Side-chain substitutions in a minibinder against a regulatory protein

The target is a regulatory protein, or possibly one domain of it: MGFKKLPDSELKVMKFIWGLEKKVASGEVVEAMKQTYGWNKNTTLTILSKLAKKNYLYSQKTSKCTYYTIAVREKDYLKVETKKFFSFFIIIL

The starting design is a 65-residue minibinder: SLYEEIIKEIREFGENPSNREIAKLPIDHLEYFYEYYLRNPESKEDFEEVVRFFFSFLRYLKRSQ

Computed backbone of the complex, before any changes:
């Protein structure tokens, strides 16, 4: 019964970043989350930090801002989540 | 569609209060995978495999009750 996936807020950020093929500046993510969900800057920055700690993103800090690149592809995230559902099914049997 | 069929079946299964929590998990996953499939049509086989597993899962649960 222990399916774990990213919290909805973290998944929303990842879905935005997965739609980009190149690294993304933190300010780009902040603006996108503000436009889409009305989040303030600190909320988005906290989520980005959590995703980096969970190894979903690599971070690179510069003098101007932090950049993020994808560590876990969307395709691979879906494979893991699907496997968790199948594992739950197998355990029930 | 196959997606609409499985979503309907899961929702009907979850109408029983004792099944409600179990029914929530696959709906969220299927919605995401379906959105992914719409953006990536080459994933059609993978998506359909997932749907077939959920049909099998529902049949198992119904027989176990």
């Amino acid at each position: 019964m222990g399916f774990k996936k990213l919290p909805d807020s973290e998944l929303k950020v990842m879905k935005f970043i997965w739609g980009l093929e190149k690294k993304v500046a933190s300010g780009e993510v902040v603006e996108a989350m503000k436009q889409t969900y009305g989040w303030n800057k600190n909320t988005t920055l906290t989520i980005l930090s959590k995703l980096a700690k969970k190894n979903y993103l690599y971070s690179q800090k510069t003098s101007k801002c932090t950049y993020y690149t994808i560590a876990v592809r969307e395709k691979d995230y879906l494979k893991v989540e699907t496997k968790k559902f199948f594992s739950f099914f197998i355990i029930i049997l | 569609s196959l997606y609409e069929e499985i979503i309907k079946e899961i929702r009907e299964f979850g109408e029983n209060p004792s099944n409600r929590e179990i029914a929530k998990l696959p709906i969220d996953h299927l919605e995401y995978f379906y959105e992914y499939y719409l953006r990536n049509p080459e994933s059609k086989e993978d998506f359909e495999e997932v749907v077939r597993f959920f049909f099998s899962f529902l049949r198992y649960l119904k027989r176990s009750q």

The site is mostly helical. At one end, binder Y32, Y36 and R39 meet a mixed charged and nonpolar patch around target E74 and L78. In the middle, binder H29 hydrogen-bonds to target T82. Beyond that, binder L25 and the aromatic residues of helix 3 face the hydrophobic target residues F85, F86, F89 and L93.

All structures and binding changes described here are computed predictions, not measurements. Each variant is made from, and compared with, the best design so far, called the reference.

1. F53W leaves predicted binding about unchanged. Tryptophan rests against target F86 just as phenylalanine does, so a larger ring at this helix 3 position appears to add little. The starting design remains the reference.

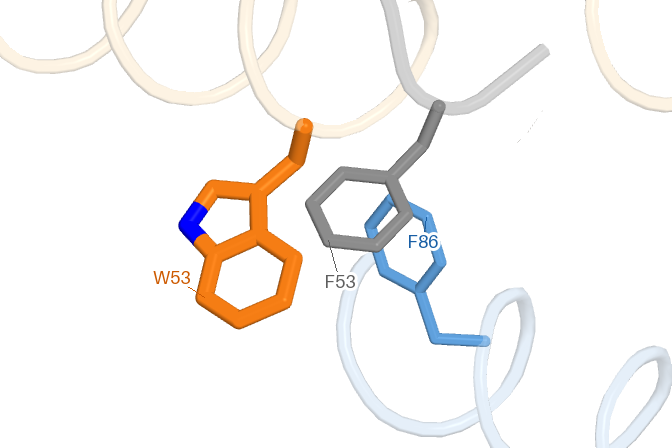
Binder F53W beside target F86, with the old side chain in gray, the new one in orange and the target in blue. The close-ups each come from a single predicted structure, whose polar contacts are dashed; some don't hold up in repeat predictions, and the text doesn't count them.

2. With F33W, predicted binding is stronger. The phenylalanine in helix 2 only grazes target T82, whereas tryptophan hydrogen-bonds to it and packs against target L78. An indole offers both a broad nonpolar face and an NH donor, which probably suits this mixed surface. Elsewhere, new contacts include a salt bridge from binder D46 to target K75. This variant becomes the reference.

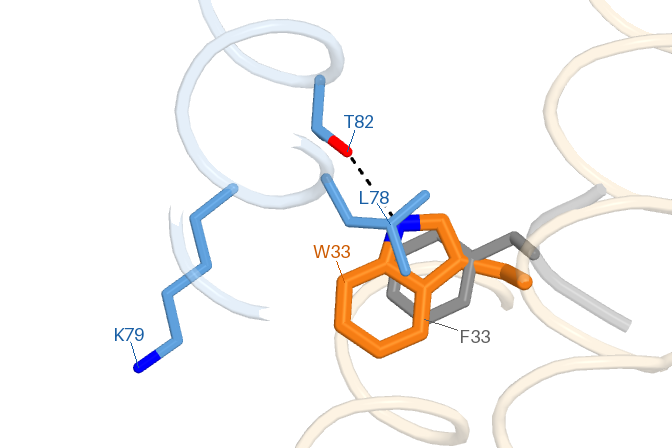
Binder F33W with target L78, K79 and T82.

3. P26I/Y32F/F54H ranks far lower and is set aside. In the reference, binder P26 and F54 lie against the target's phenylalanines, while Y32 hydrogen-bonds to target E74. The variant cannot be placed on the target with confidence, and the loss cannot be assigned to any one substitution.

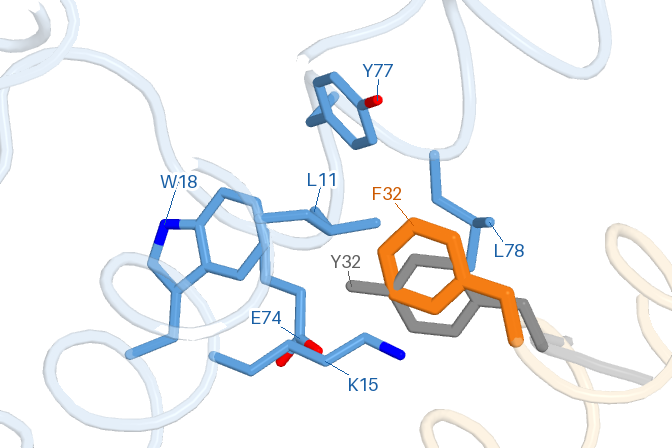
Binder Y32F among target L11, K15, W18, E74, Y77 and L78.

4. Y36I is predicted to diminish binding sharply. Tyrosine spans target E74, K75 and L78, but isoleucine misses K75, and neighboring binder Y32 loses target L11. The shorter, branched side chain probably cannot cover this patch as the ring does. Y36 stays.

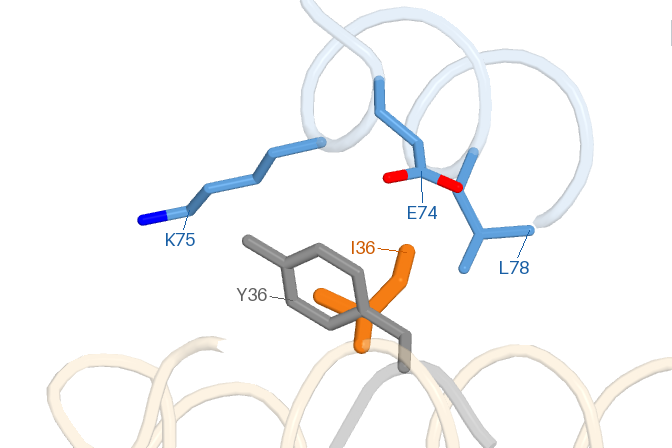
Binder Y36I facing target E74, K75 and L78.

5. Y60A ranks about level with the reference and is not adopted. Alanine gives up most of tyrosine's contact with target L93, and binder L61 also parts from that residue. The ring's packing on this target loop seems dispensable.

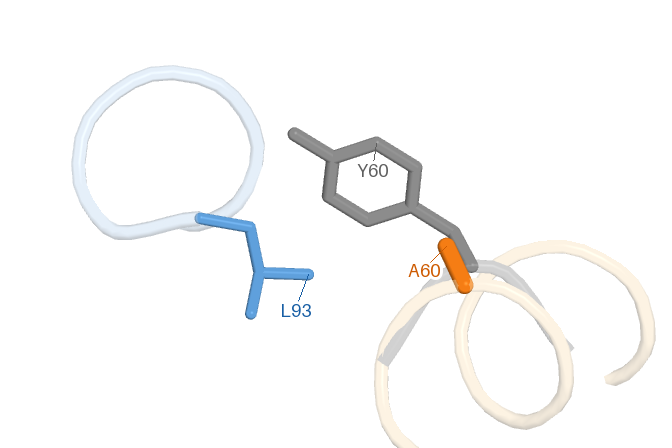
Binder Y60A next to target L93.

6. After H29L, predicted affinity is much the same. Leucine keeps the packing against target E81 and T82 but cannot form histidine's hydrogen bond to T82. That bond may be worth little, or nonpolar contact may compensate for it. The reference keeps H29.

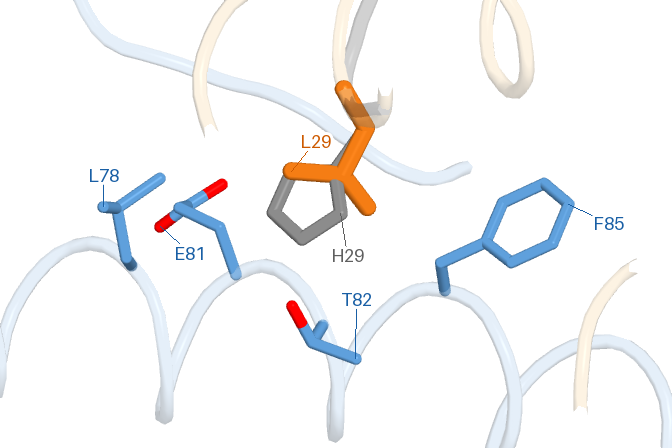
Binder H29L with target L78, E81, T82 and F85.

7. F53Q improves predicted binding. Glutamine still lies against target F86, so this contact does not require a ring. Target K79 also gains packing from binder W33 and a salt bridge from binder D46, suggesting that the benefit may be indirect. Q53 joins W33 in the reference.

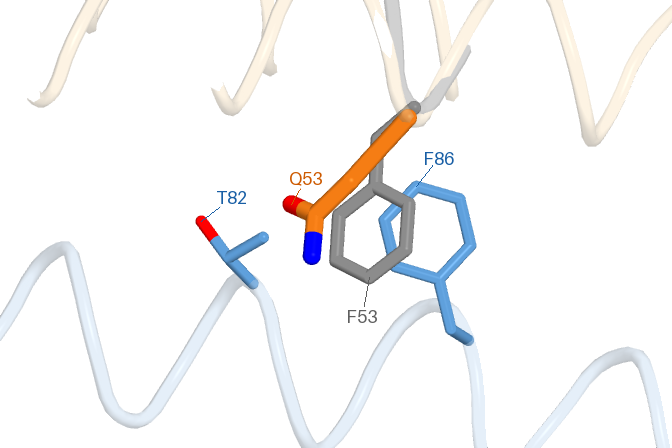
Binder F53Q near target T82 and F86.

8. F54Y makes predicted binding much weaker and is dropped. Both rings contact target F85 and F86, and the only contact lost is between binder H29 and target E81. One possible explanation is that the added hydroxyl fits poorly against the target's nonpolar rings.

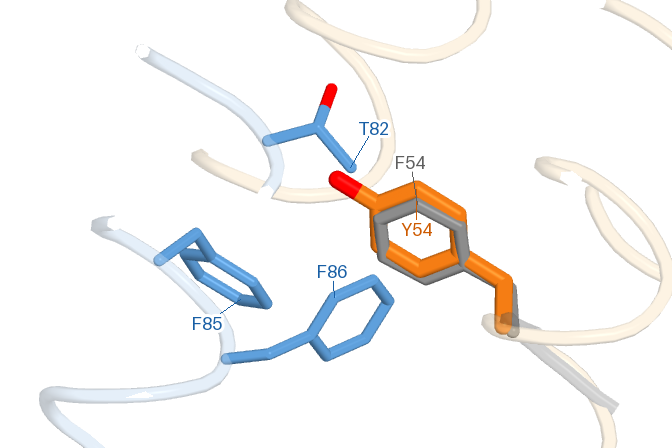
Binder F54Y with target T82, F85 and F86.

9. F54H alone ranks far lower, so the reference stands. Histidine still touches target F85 and F86, while binder W33 and D46 both lose target K79. These contacts do not clearly explain so large a drop. The smaller, more polar ring may pack less well among its present neighbors.

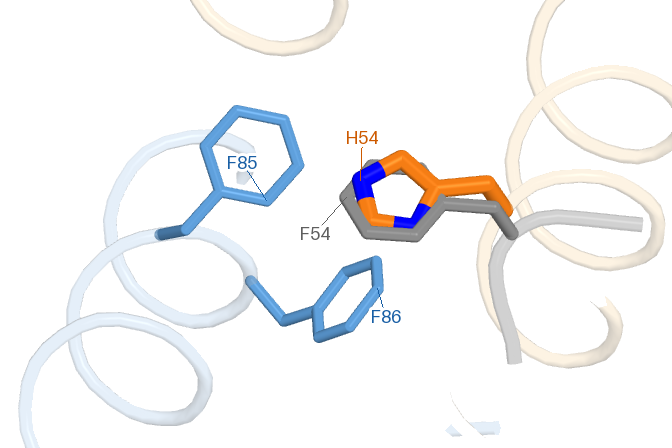
Binder F54H against target F85 and F86.

10. For L25Y, predicted binding is essentially unchanged. Leucine contacts target F89, whereas tyrosine reaches target F3, K5 and F85 and hydrogen-bonds to both the side chain and backbone of target E81. The new bonds may only repay the cost of taking polar groups out of water. L25 is retained.

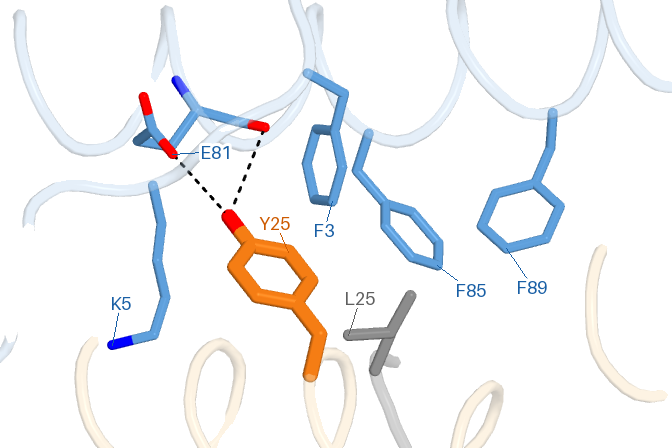
Binder L25Y among target F3, K5, E81, F85 and F89.

11. F54M has little effect on predicted affinity and is not carried forward. Flexible, nonpolar methionine appears to stand in for the ring against target F85 and F86. Binder D46 loses its salt bridges to target K75 and K79, and binder W33 also loses K79. This argues against lost K79 contacts as the sole cause of the drop in variant 9.

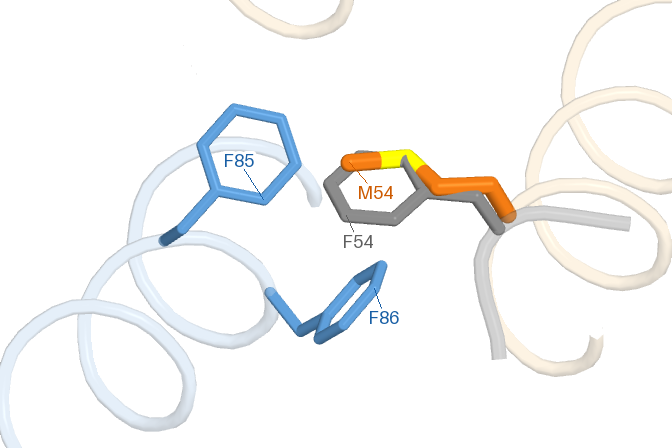
Binder F54M beside target F85 and F86.

12. R39Y reduces predicted binding. Arginine forms a salt bridge with target E74, while tyrosine finds no lasting partner on the target. Losing the charge pair is the likely cost, and R39 stays.

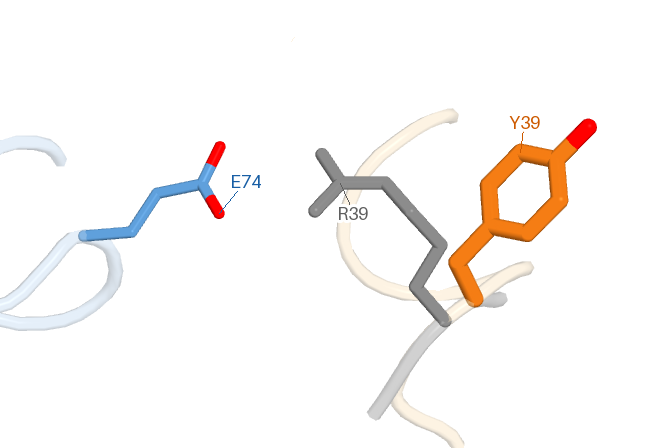
Binder R39Y and target E74.

13. P26M/Y60A is predicted to boost binding. Methionine contacts target F85 as proline does, and alanine largely withdraws from target L93, so the contacts offer no clear reason for the gain. The neutral result for Y60A on an earlier reference points toward M26, but P26M is not tested alone. Both substitutions enter the reference.

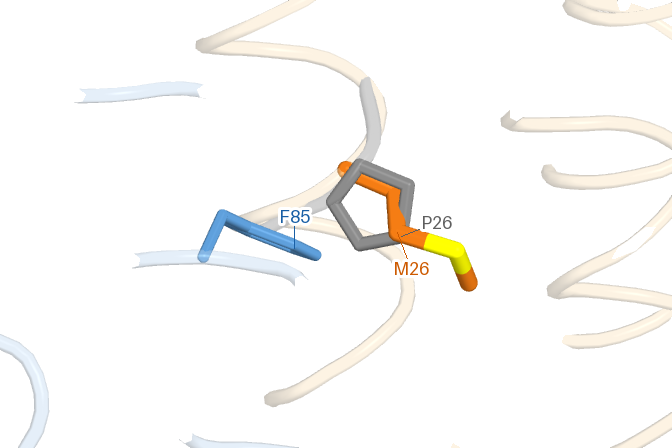
Binder P26M next to target F85.

14. M26P/F54H/F57L ranks higher and becomes the reference. Each position keeps its target partners: F85 for the restored proline, F85 and F86 for histidine, and F85, F86 and F89 for leucine. Nearby, binder L25 moves from target F85 to F88 and F89, while binder H29 picks up F85. This design differs from variant 9 only by F57L and Y60A, so the effect of H54 depends on its surroundings. Leucine, about a helical turn away, may give it room to settle.

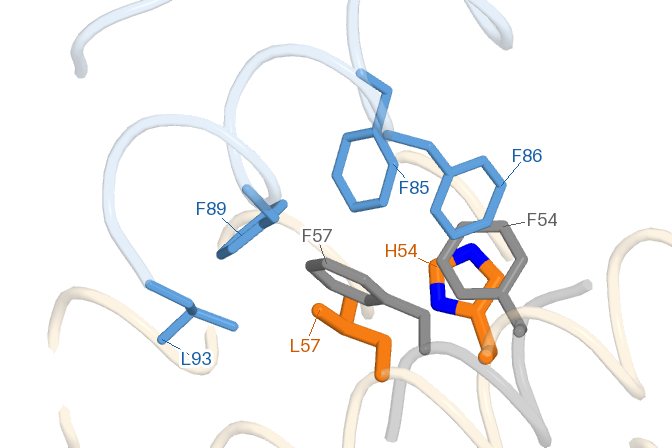
Binder F57L and F54H with target F85, F86, F89 and L93.

15. With L25F/R39P/L61V, predicted affinity is far lower. Binder position 25 trades target F3, F88 and F89 for E81 and F85. Proline removes the salt bridge to target E74 and may distort helix 2, while valine keeps target F89 but falls short of L93. Any of these could contribute, and none is kept.

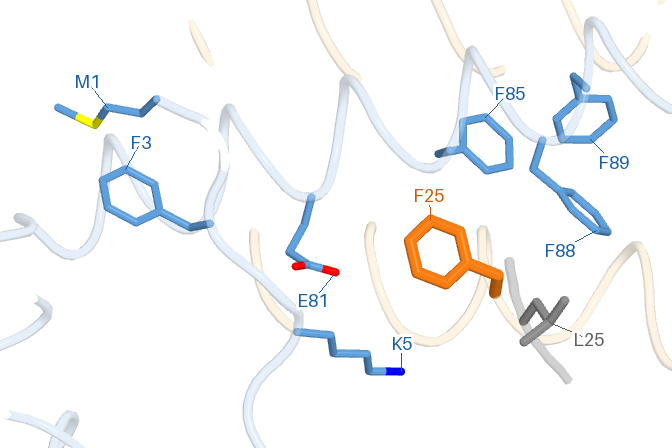
Binder L25F among target M1, F3, K5, E81, F85, F88 and F89.

16. H54Y/L57I greatly weakens predicted binding and is discarded. Both positions lose target F85, as does binder P26, although binder L25 moves onto it. Poorer packing around F85 is a plausible cause. The result agrees with tyrosine's showing in variant 8, but isoleucine may share the responsibility.

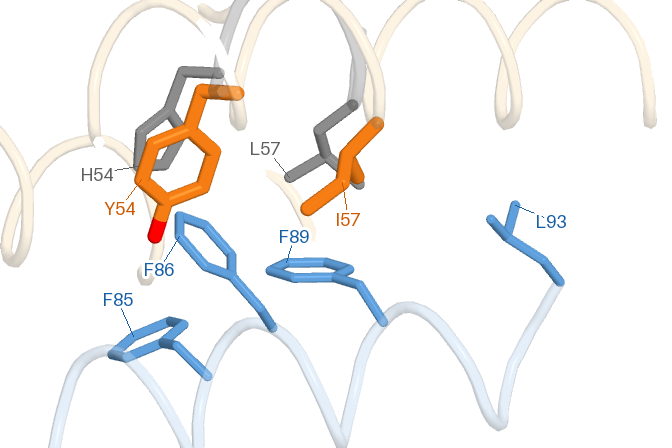
Binder L57I and H54Y facing target F85, F86, F89 and L93.

17. L61K ranks far below the reference. Leucine contacts target F89 and L93, whereas lysine keeps only L93. The binder also shifts on the target, with its I22 losing target F89 and its L25 losing target F88 and F89. A charged group probably sits badly in this hydrophobic cluster, and L61 stays.

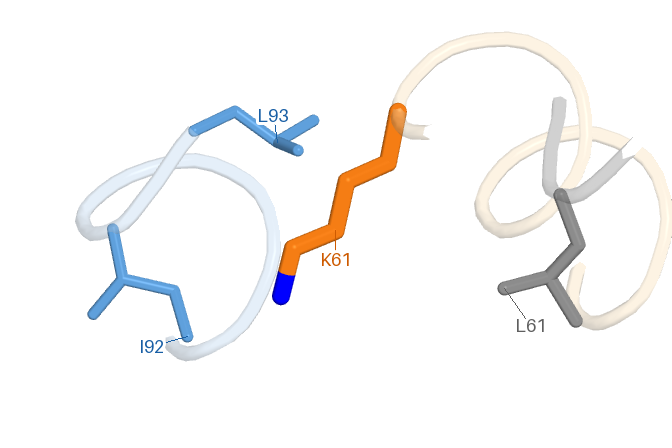
Binder L61K near target I92 and L93, with the old binder laid onto the new pose.

18. Under Y36E, predicted binding is greatly reduced. Tyrosine lies across target E74 and L78, but with glutamate no reliable arrangement of the complex emerges. Loss of the ring is a likely cause, as in variant 4, perhaps compounded by repulsion from target E74. The reference is unchanged.

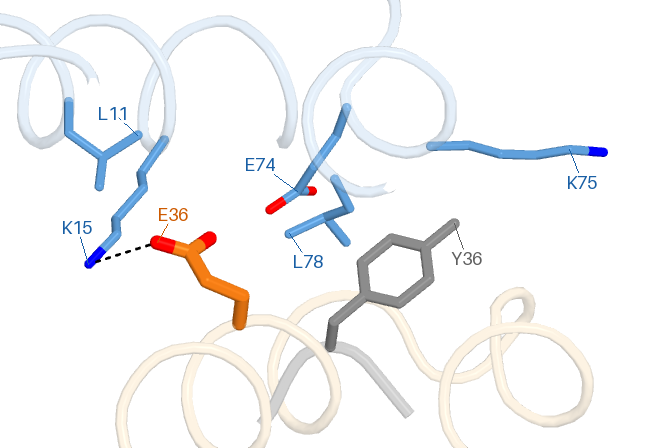
Binder Y36E with target L11, K15, E74, K75 and L78.

19. L57V lowers predicted affinity and is not kept. Valine holds on to target F86 and F89 but loses F85, as isoleucine does in variant 16. Leucine branches farther from the backbone, which may let it reach across the whole group of rings.

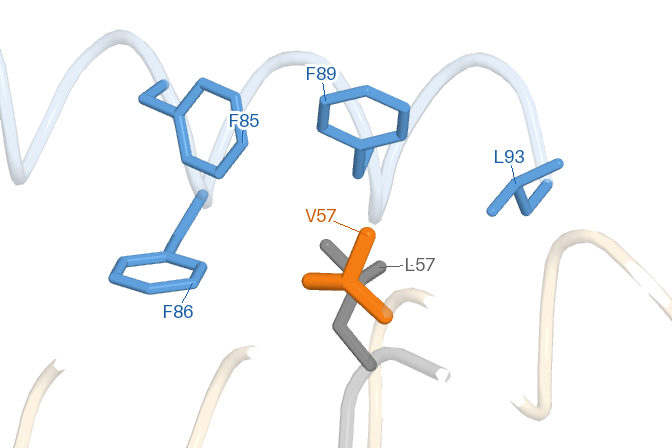
Binder L57V against target F85, F86, F89 and L93.

The best design overall is variant 14, which carries F33W/F53Q/F54H/F57L/Y60A relative to the start. Its predicted binding is far stronger than that of the starting design, and its interface is modelled with confidence.

Its sequence is: SLYEEIIKEIREFGENPSNREIAKLPIDHLEYWYEYYLRNPESKEDFEEVVRQHFSLLRALKRSQ

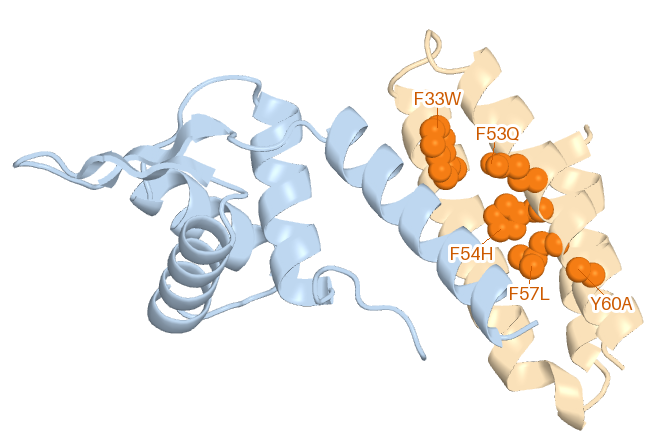
The whole final complex, with the target in pale blue, the binder in pale orange and the side chains that differ from the start as orange spheres.

Against the target's mixed patch, the predictions favor aromatic side chains that also carry polar groups. Binder W33 covers target L78 and hydrogen-bonds to T82. Binder Y36 lies over target E74 and L78, where isoleucine and glutamate both fare badly. Binder Y32 contacts target L11, K15, Y77 and L78 and hydrogen-bonds to E74, though it is never varied alone. A positive charge at binder position 39, paired with target E74, is also favored.

Against target F85, F86, F88 and F89, the predictions favor well-fitted, mostly nonpolar packing from binder I22, L25, P26, L57 and L61, with glutamine preferred to phenylalanine at position 53. Binder position 54 depends on context: phenylalanine or methionine serves alongside F57 and Y60, while histidine does well with L57 and A60. There is more freedom at binder positions 25, 29 and 60, where tyrosine, leucine and alanine, respectively, make little difference on their own.

The predictions disfavor tyrosine at binder position 54, valine and possibly isoleucine at 57, lysine at 61, and removal of either the ring at 36 or the charge at 39.